Designing a nanobody against a bacterial acyl-CoA-binding protein

Target, bacterial acyl-CoA-binding protein: MSDLQARFEEAVAQSKTLPERPDNFTLLRIYALFKQGTEGDVSGTRPGMTDFVGRAKFDAWEMLKGKSKEEAQEAYVALVDELKG

Starting nanobody, numbered sequentially rather than by an antibody scheme: QLQLVESGGGLVQPGGSLRLSCEASGFTDRIDTMAWYRQAPGKQRELVAFISIIGKPDYADSVKGRFTISRDNAKNTVYLQMNSLRPEDTAIYYCAKIPFVFGTSYYIYWGKGTPVTVSS

Folding the sequences together gives this model.
Amino acid sequence: MSDLQARFEEAVAQSKTLPERPDNFTLLRIYALFKQGTEGDVSGTRPGMTDFVGRAKFDAWEMLKGKSKEEAQEAYVALVDELKG
Amino acid sequence: QLQLVESGGGLVQPGGSLRLSCEASGFTDRIDTMAWYRQAPGKQRELVAFISIIGKPDYADSVKGRFTISRDNAKNTVYLQMNSLRPEDTAIYYCAKIPFVFGTSYYIYWGKGTPVTVSS
């Protein structure tokens, strides 16, 4: 297990115990970085226009296209560390 | 108390323009998906345009190229610029706010509506 992978797994656990609930935009960014860091570039069919939640999740992930899994994991760790305070 | 207040509706001739505004107040999350719907007499309410939480707009085919949705987060306000209006655009226009909370069923909060009549 790489040092980054260990830090990423710890950050994922810590994201569930943040002192304050982040706003919806930040929660969506956490989601997108997680998807990019675990699955890589966006895949699948973009949800339909009326699936507002699914579309937002897909589009946020798509904005990270091209970022390596390692880069996304590093960004995820940094974001969670910032939110921890 | 949660409120969405639309303004800017009215009577306009075909080919004219109107700009609708919707000011949101009382919501904990200031940035969510905002949408405009419309309902003509005897018809179902239909989605016209929305701007997602990440700022990406989308439109119903019937209004693409004529309507533009935008958002001013500092004012908690969403706009609908309606150009090249036609009689079939006549409807009551409703602002809607759709929160994106992970693992939660979404809710649609509705405004009271602002009427738009396109007639010669």
């Amino acid at each position: 297990m790489s040092d980054l992978q260990a830090r990423f797994e710890e950050a994922v656990a810590q994201s569930k115990t943040l002192p304050e609930r982040p706003d919806n935009f930040t929660l969506l960014r956490i989601y997108a970085l997680f998807k990019q860091g675990t699955e890589g570039d966006v895949s699948g069919t973009r949800p339909g226009m009326t699936d507002f939640v699914g579309r937002a999740k897909f589009d946020a992930w798509e904005m990270l296209k091209g970022k390596s899994k390692e880069e996304a994991q590093e960004a995820y760790v940094a974001l969670v560390d910032e939110l921890k305070g | 108390q949660l409120q969405l207040v639309e303004s800017g509706g009215g009577l306009v001739q075909p080919g004219g323009s109107l700009r609708l505004s919707c000011e949101a107040s009382g919501f904990t999350d200031r940035i969510d998906t905002m949408a405009w719907y419309r309902q003509a007499p005897g018809k179902q309410r239909e989605l016209v345009a929305f701007i997602s939480i990440i700022g990406k707009p989308d439109y119903a085919d019937s209004v693409k190229g004529r309507f533009t949705i935008s958002r001013d987060n500092a004012k908690n306000t969403v706009y609908l610029q309606m150009n090249s209006l036609r009689p079939e655009d006549t409807a009551i226009y409703y602002c809607a706010k759709i929160p994106f909370v992970f693992g939660t069923s979404y809710y649609i909060y509705w405004g009271k509506g602002t009427p738009v009549t396109v007639s010669s």

All structures and binding outcomes here are computational estimates, and none has been measured.

1. The starting nanobody is the first template, the design to beat, and its contacts are unknown because it cannot be placed reliably on the target. Do the binder edits Asp29Glu in CDR1, Ile54Leu in CDR2 and Phe100Ile in CDR3 together raise, lower or preserve binding? Result: They are predicted to preserve it, and the template stays. Each edit keeps its residue's acidic or hydrophobic character, and the placement remains uncertain.

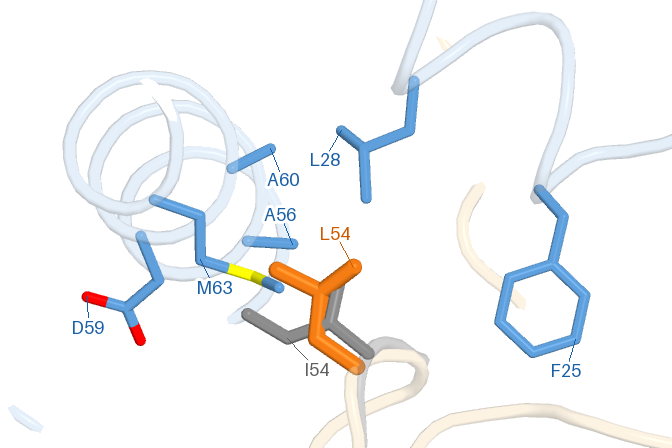
Ile54Leu, with the old side chain gray, the new one orange, and target residues including Leu28, Ala60 and Met63 blue. Here and below, any dashes link polar atoms that lie close in one sampled model; a bond that most other predictions lack is treated as absent in the text.

2. Is the variant with Asp58Met in CDR2 and Ile98Val and Val101Asp in CDR3 predicted to be the better binder? Result: No, it is predicted to be worse. The edits move a negative charge from one loop to another, but without a dependable structure the cause stays open.

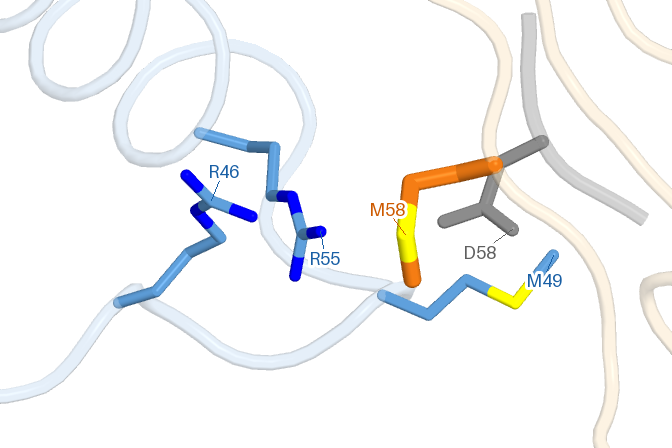
Asp58Met with target Arg46, Met49 and Arg55.

3. Consider Phe50Met, which trades an aromatic ring in CDR2 for a flexible side chain. Does it raise, lower or preserve binding? Result: It preserves predicted binding, and the template stays. Met50 rests against target Met49 and Phe52, a hydrophobic patch that seems to accept either side chain.

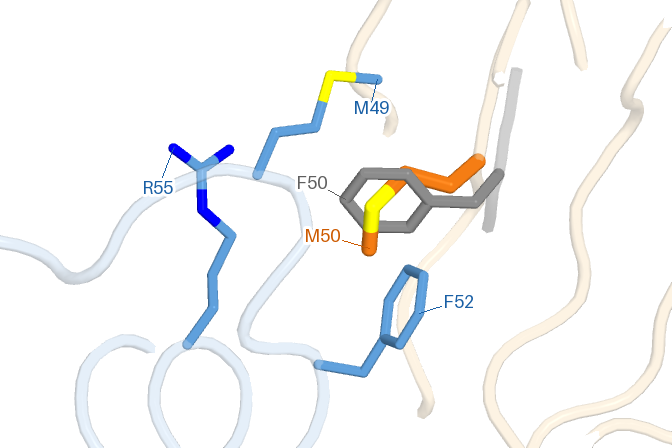
Phe50Met with target Met49, Phe52 and Arg55.

4. How does a variant with Asp58Leu in CDR2 and Val101Ser and Tyr106Ser in CDR3 compare with the template? Result: It is predicted to underperform. No trustworthy contacts explain why. Like round 2, it replaces both Asp58 and Val101, hinting that at least one is useful.

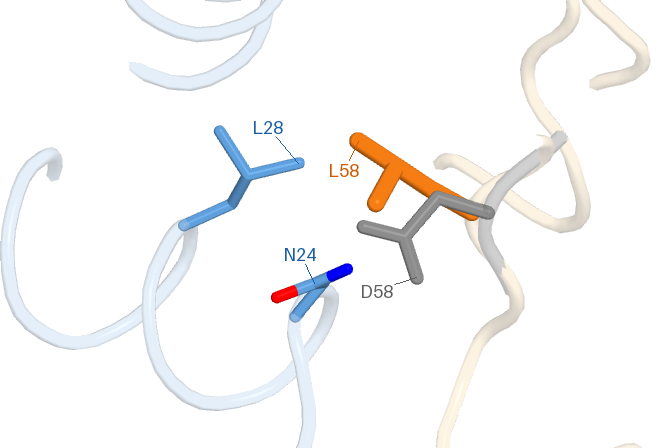
Asp58Leu with target Asn24 and Leu28, the old binder laid onto the new pose.

5. Is complex formation favoured or disfavoured by Asp29Lys, Lys56His and Phe100Ser, one edit in each CDR? Result: Disfavoured, by prediction. Reversing a charge or losing a large hydrophobic ring could be costly, but the placement is unresolved and the edits cannot be separated.

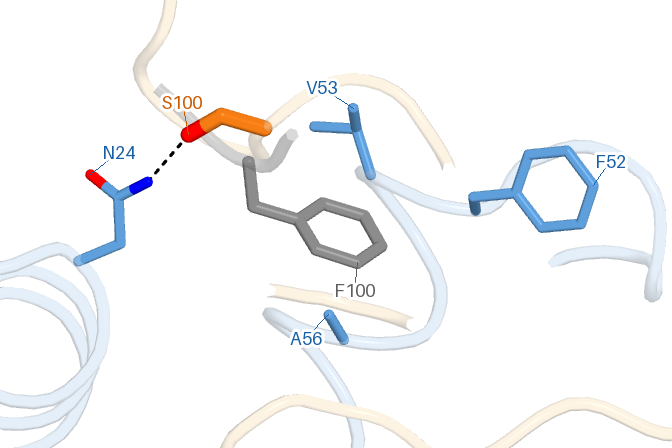
Phe100Ser with target Asn24, Phe52, Val53 and Ala56.

6. What do Phe50Tyr and Tyr59Leu in CDR2, with Ile98Tyr in CDR3, do to affinity? Result: They leave predicted affinity about the same and are not kept. Tyr50 lies against target Met49 and Phe52 and hydrogen-bonds to target Arg55. Binder Tyr98 also meets target Phe52, while binder Leu59 only grazes target Met49. This patch appears to have room for tyrosines, though the set brings no net benefit.

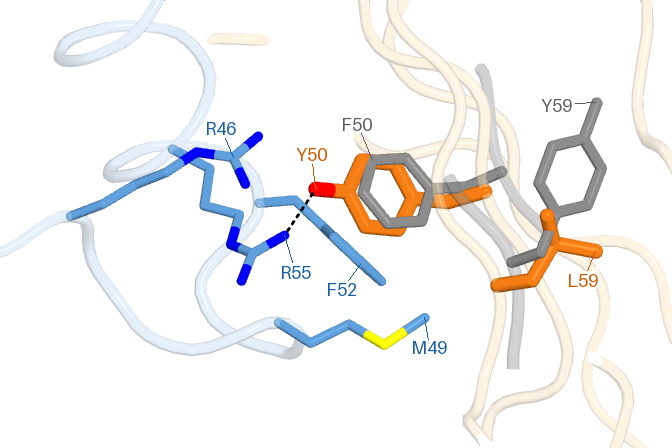
Phe50Tyr and Tyr59Leu with target Arg46, Met49, Phe52 and Arg55.

7. Ile54Leu now comes alone, moving a side-chain branch one carbon farther from the CDR2 backbone. Does it raise, lower or preserve binding? Result: It raises predicted binding, and this variant becomes the template. Leu54 nestles among target Phe25, Leu28, Asp59, Ala60 and Met63, a mostly hydrophobic helical surface that leucine's shape probably fits better. The same edit was part of round 1, which suggests that its companions there offset the gain.

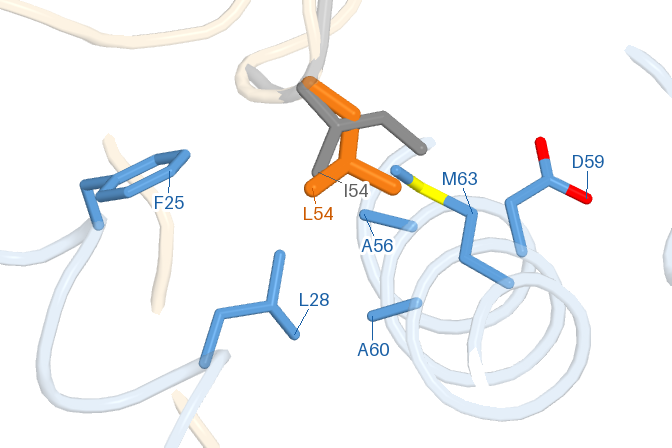
Ile54Leu with target Phe25, Leu28, Asp59, Ala60 and Met63.

8. This round combines Asp29Gln, Lys56Leu and Phe100Ile. In the template, Asp29 forms a salt bridge with target Arg21 and hydrogen bonds with target Asn24. Binder Lys56 lies against target Asp59 and Met63, and binder Phe100 against target Asn24, Leu28, Val53, Ala56 and Lys57. Is the variant predicted to be the better binder? Result: No, it is predicted to be comparable, and the template stays. Gln29 loses the salt bridge but keeps a hydrogen bond to the target Asn24 backbone, and Leu56 retains lysine's partners. Ile100 packs only against target Val53, while its backbone bonds to target Asn24. New contacts elsewhere, such as binder Phe102 with target Leu28, may balance the losses.

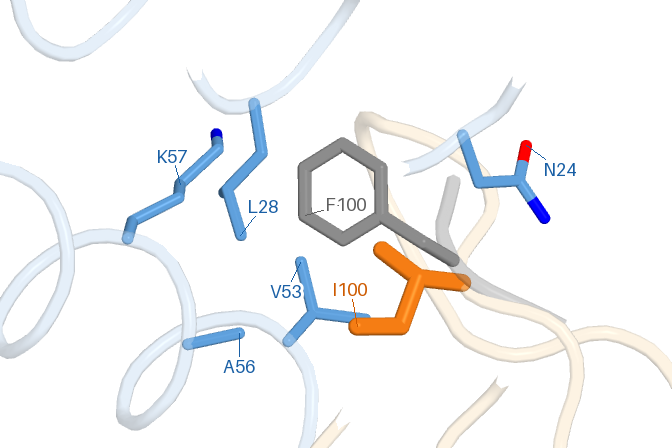
Phe100Ile with target Asn24, Leu28, Val53, Ala56 and Lys57.

9. Consider Ile31Thr, at a CDR1 residue that just brushes target Asn24. Does it raise, lower or preserve binding? Result: It lowers predicted binding. Thr31 makes no lasting contact, and binder Asp32 loses its hydrogen bond to target Asn24 amid other shifts. The effect may be indirect, through the shape of the loop.

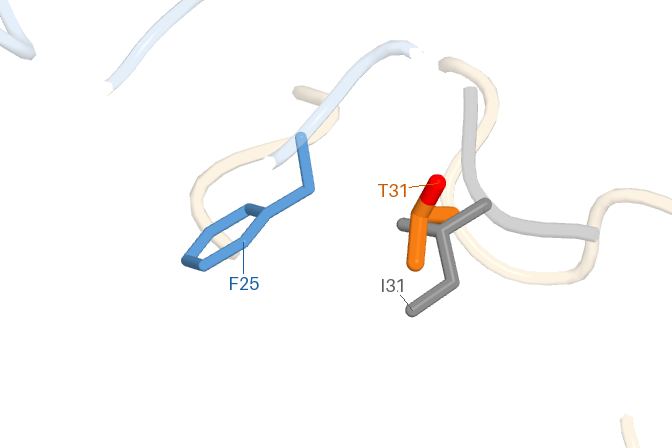
Ile31Thr with target Phe25.

10. Binder Ile53, in CDR2, sits against target Asn24 and Phe25. How does Ile53Arg compare with the template? Result: It is predicted to underperform by a wide margin. The nanobody can no longer be placed reliably. A long, charged side chain is plausibly a poor substitute for a compact hydrophobic one beside the target's aromatic ring.

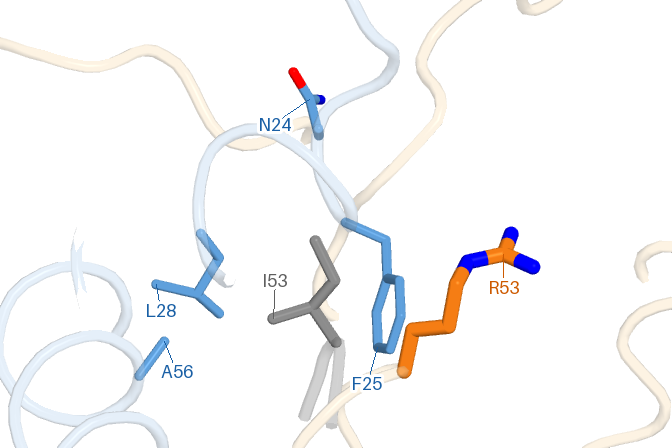
Ile53Arg with target Asn24, Phe25, Leu28 and Ala56, the variant laid onto the earlier design's pose.

11. Ile31Thr, Pro57Ile and Phe102Leu come together. Ile31 skims target Asn24, Pro57 in CDR2 has no stable partner, and Phe102 in CDR3 contacts target Leu27, Tyr31 and Lys57. Is complex formation favoured or disfavoured? Result: Strongly favoured, by prediction, and all three edits join Leu54 in the template. Leu102 packs against target Leu27 and makes a backbone hydrogen bond to target Lys57. Binder Thr31 only grazes target Phe25, and binder Ile57 finds no steady contact. Elsewhere, binder Asp32 gains packing with target Asn24, and framework Tyr37 with target Phe52. The contacts point toward Leu102, but this round alone cannot assign credit.

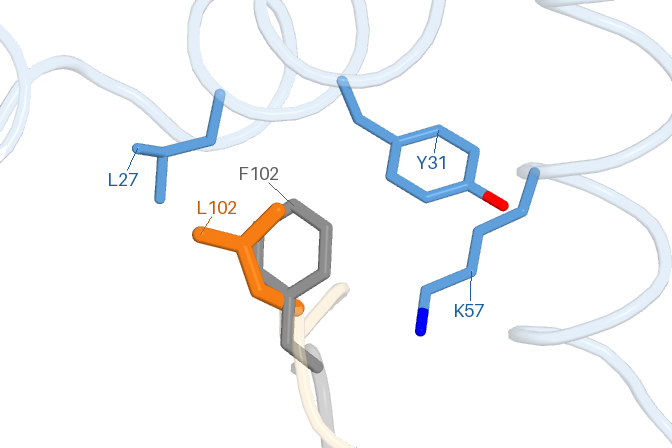
Phe102Leu with target Leu27, Tyr31 and Lys57.

12. Leu102Phe restores the ring at the position touching target Leu27 and Lys57, leaving binder Thr31 and Ile57 in place. What does it do to affinity? Result: It lowers predicted affinity sharply. Phe102 touches more of the target, spanning Leu27, Leu28, Tyr31 and Lys57, yet its backbone hydrogen bond is gone, as is the bond from binder Asp29 to the target Asn24 backbone. This isolates leucine as important in this template, probably because its smaller size lets the loop settle into hydrogen-bonding position.

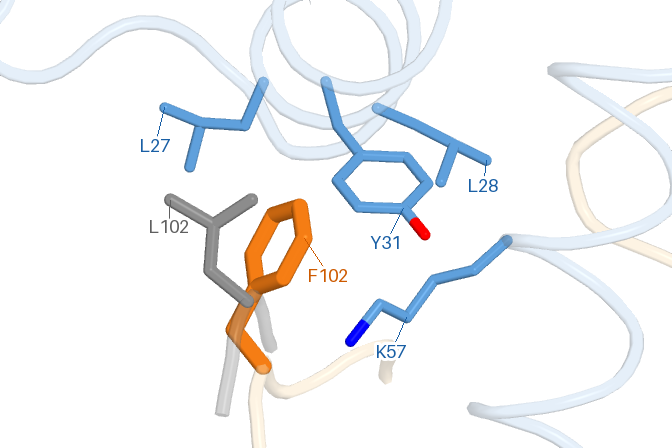
Leu102Phe with target Leu27, Leu28, Tyr31 and Lys57.

13. Binder Phe100 is surrounded by target Asn24, Leu27, Leu28, Val53, Ala56 and Lys57. Does Phe100Tyr raise, lower or preserve binding? Result: It greatly lowers predicted binding. Tyr100 keeps most of these neighbours and gains a backbone hydrogen bond to target Asn24, but it leaves target Ala56, and binder Leu102 loses its bond to target Lys57. The added hydroxyl may fit poorly in this largely nonpolar site and displace the loop.

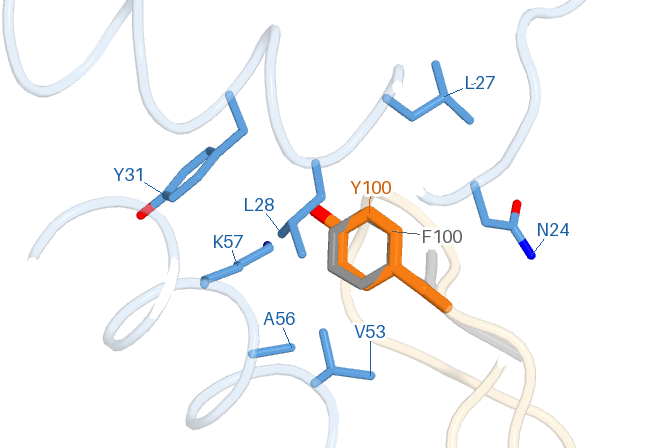
Phe100Tyr with target Asn24, Leu27, Leu28, Val53, Ala56 and Lys57.

14. Binder Pro99, in CDR3, makes only glancing contact with target Asn24 and Val53. Is the Pro99Ser variant predicted to be the better binder? Result: No, it is predicted to be far worse. Its placement becomes uncertain, which such light contacts do not explain. Proline's rigid backbone may hold neighbouring Phe100 in position.

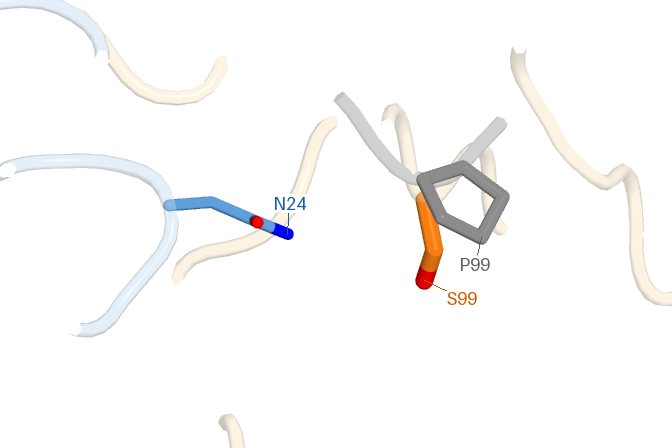
Pro99Ser with target Asn24.

15. Consider Lys56Asn, where the lysine leans on target Asp59 and lies near the like charge of target Arg46. Does it raise, lower or preserve binding? Result: It preserves predicted binding, and the template keeps lysine. Asn56 removes the charge pairing and hydrogen-bonds to target Asp59, while binder Phe100 loses contact with target Ala56. Taken with round 8, this suggests a fairly tolerant position.

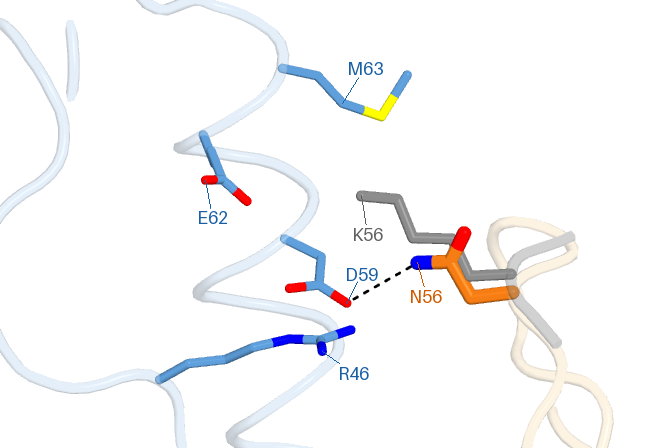
Lys56Asn with target Arg46, Asp59, Glu62 and Met63.

16. Binder Asp29 rests against target Asn24 and hydrogen-bonds to its backbone, but sits close to the negative charge of target Asp23. How does Asp29Asn compare with the template? Result: It is predicted to fall far short, with no reliable placement. The two side chains are almost the same size, so the charge may help here despite its acidic neighbour. Target Asn24 lies at the start of a helix, where exposed backbone NH groups often suit a carboxylate.

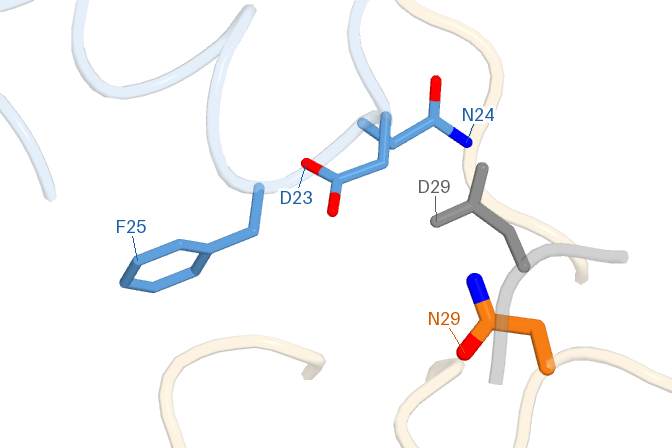
Asp29Asn with target Asp23, Asn24 and Phe25.

17. Asp29Ser puts a short hydroxyl side chain in place of the same aspartate beside target Asp23 and Asn24. Is complex formation favoured or disfavoured? Result: Strongly disfavoured, by prediction. Again no dependable structure emerges. Serine may lack the reach to hold the backbone hydrogen bond, which the longer, uncharged glutamine keeps in round 8 on an earlier template.

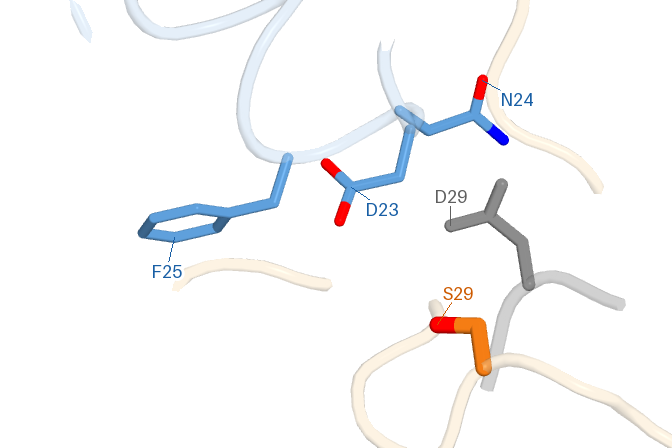
Asp29Ser with target Asp23, Asn24 and Phe25.

18. Asp29Ile, Asp58Ile and Gly103Ser come together. Asp29 bonds to the target Asn24 backbone, Asp58 touches target Met49 and forms a salt bridge with target Arg55, and the backbone of Gly103 in CDR3 bonds to target Lys57. What do these edits do to affinity? Result: They lower predicted affinity steeply. The new contacts cannot be read with confidence. Losing two polar anchors and glycine's flexibility could all contribute, and no edit can be singled out.

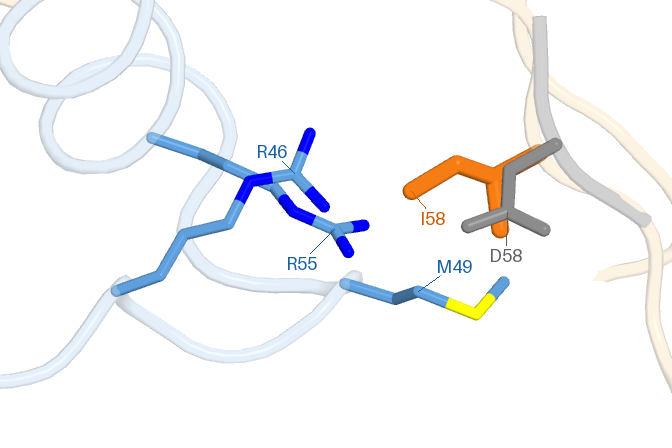
Asp58Ile with target Arg46, Met49 and Arg55, the variant laid onto the earlier design's pose.

The best design is the template from round 11, carrying Ile31Thr, Ile54Leu, Pro57Ile and Phe102Leu. It is predicted to bind far better than the start, with moderate confidence in its modelled interface.

Final sequence: QLQLVESGGGLVQPGGSLRLSCEASGFTDRTDTMAWYRQAPGKQRELVAFISILGKIDYADSVKGRFTISRDNAKNTVYLQMNSLRPEDTAIYYCAKIPFVLGTSYYIYWGKGTPVTVSS

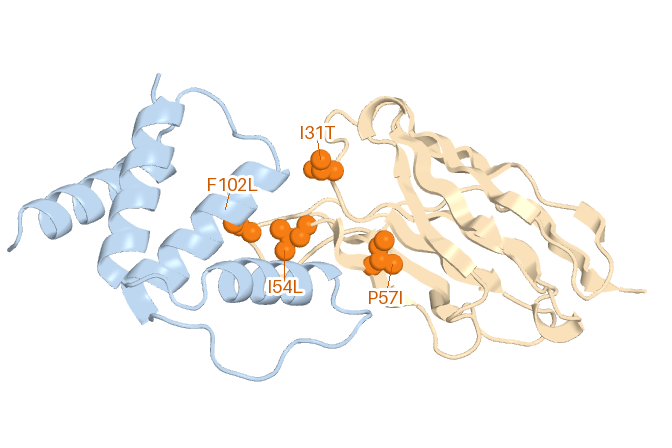
The final complex, with the target pale blue, the binder pale orange and the side chains that differ from the start as orange spheres.

Against this target, the predictions favour well-fitted hydrophobic side chains on the helices. The clearest cases are binder Leu54 against target Leu28, Ala60 and Met63, and binder Leu102 against target Leu27. They also favour keeping binder Ile53, Phe100 and the adjacent Pro99. A second patch, target Met49 and Phe52, is covered by binder Tyr37, Leu47, Phe50 and Ile98, and methionine serves about equally well at position 50.

Polar contacts surround this core: binder Asp29 and Asp32 with target Asn24, binder Asp58 with target Arg55, and the backbone of binder Leu102 and Gly103 with target Lys57. The case for Asp58 is less direct, since it is only ever replaced alongside other edits. Binder position 56 accepts lysine or asparagine.

In the binder, the predictions argue against arginine at 53, serine at 99, tyrosine at 100, phenylalanine at 102, and asparagine or serine at 29. A side chain that touches more of the target, or removes an apparent charge clash, can still weaken predicted binding.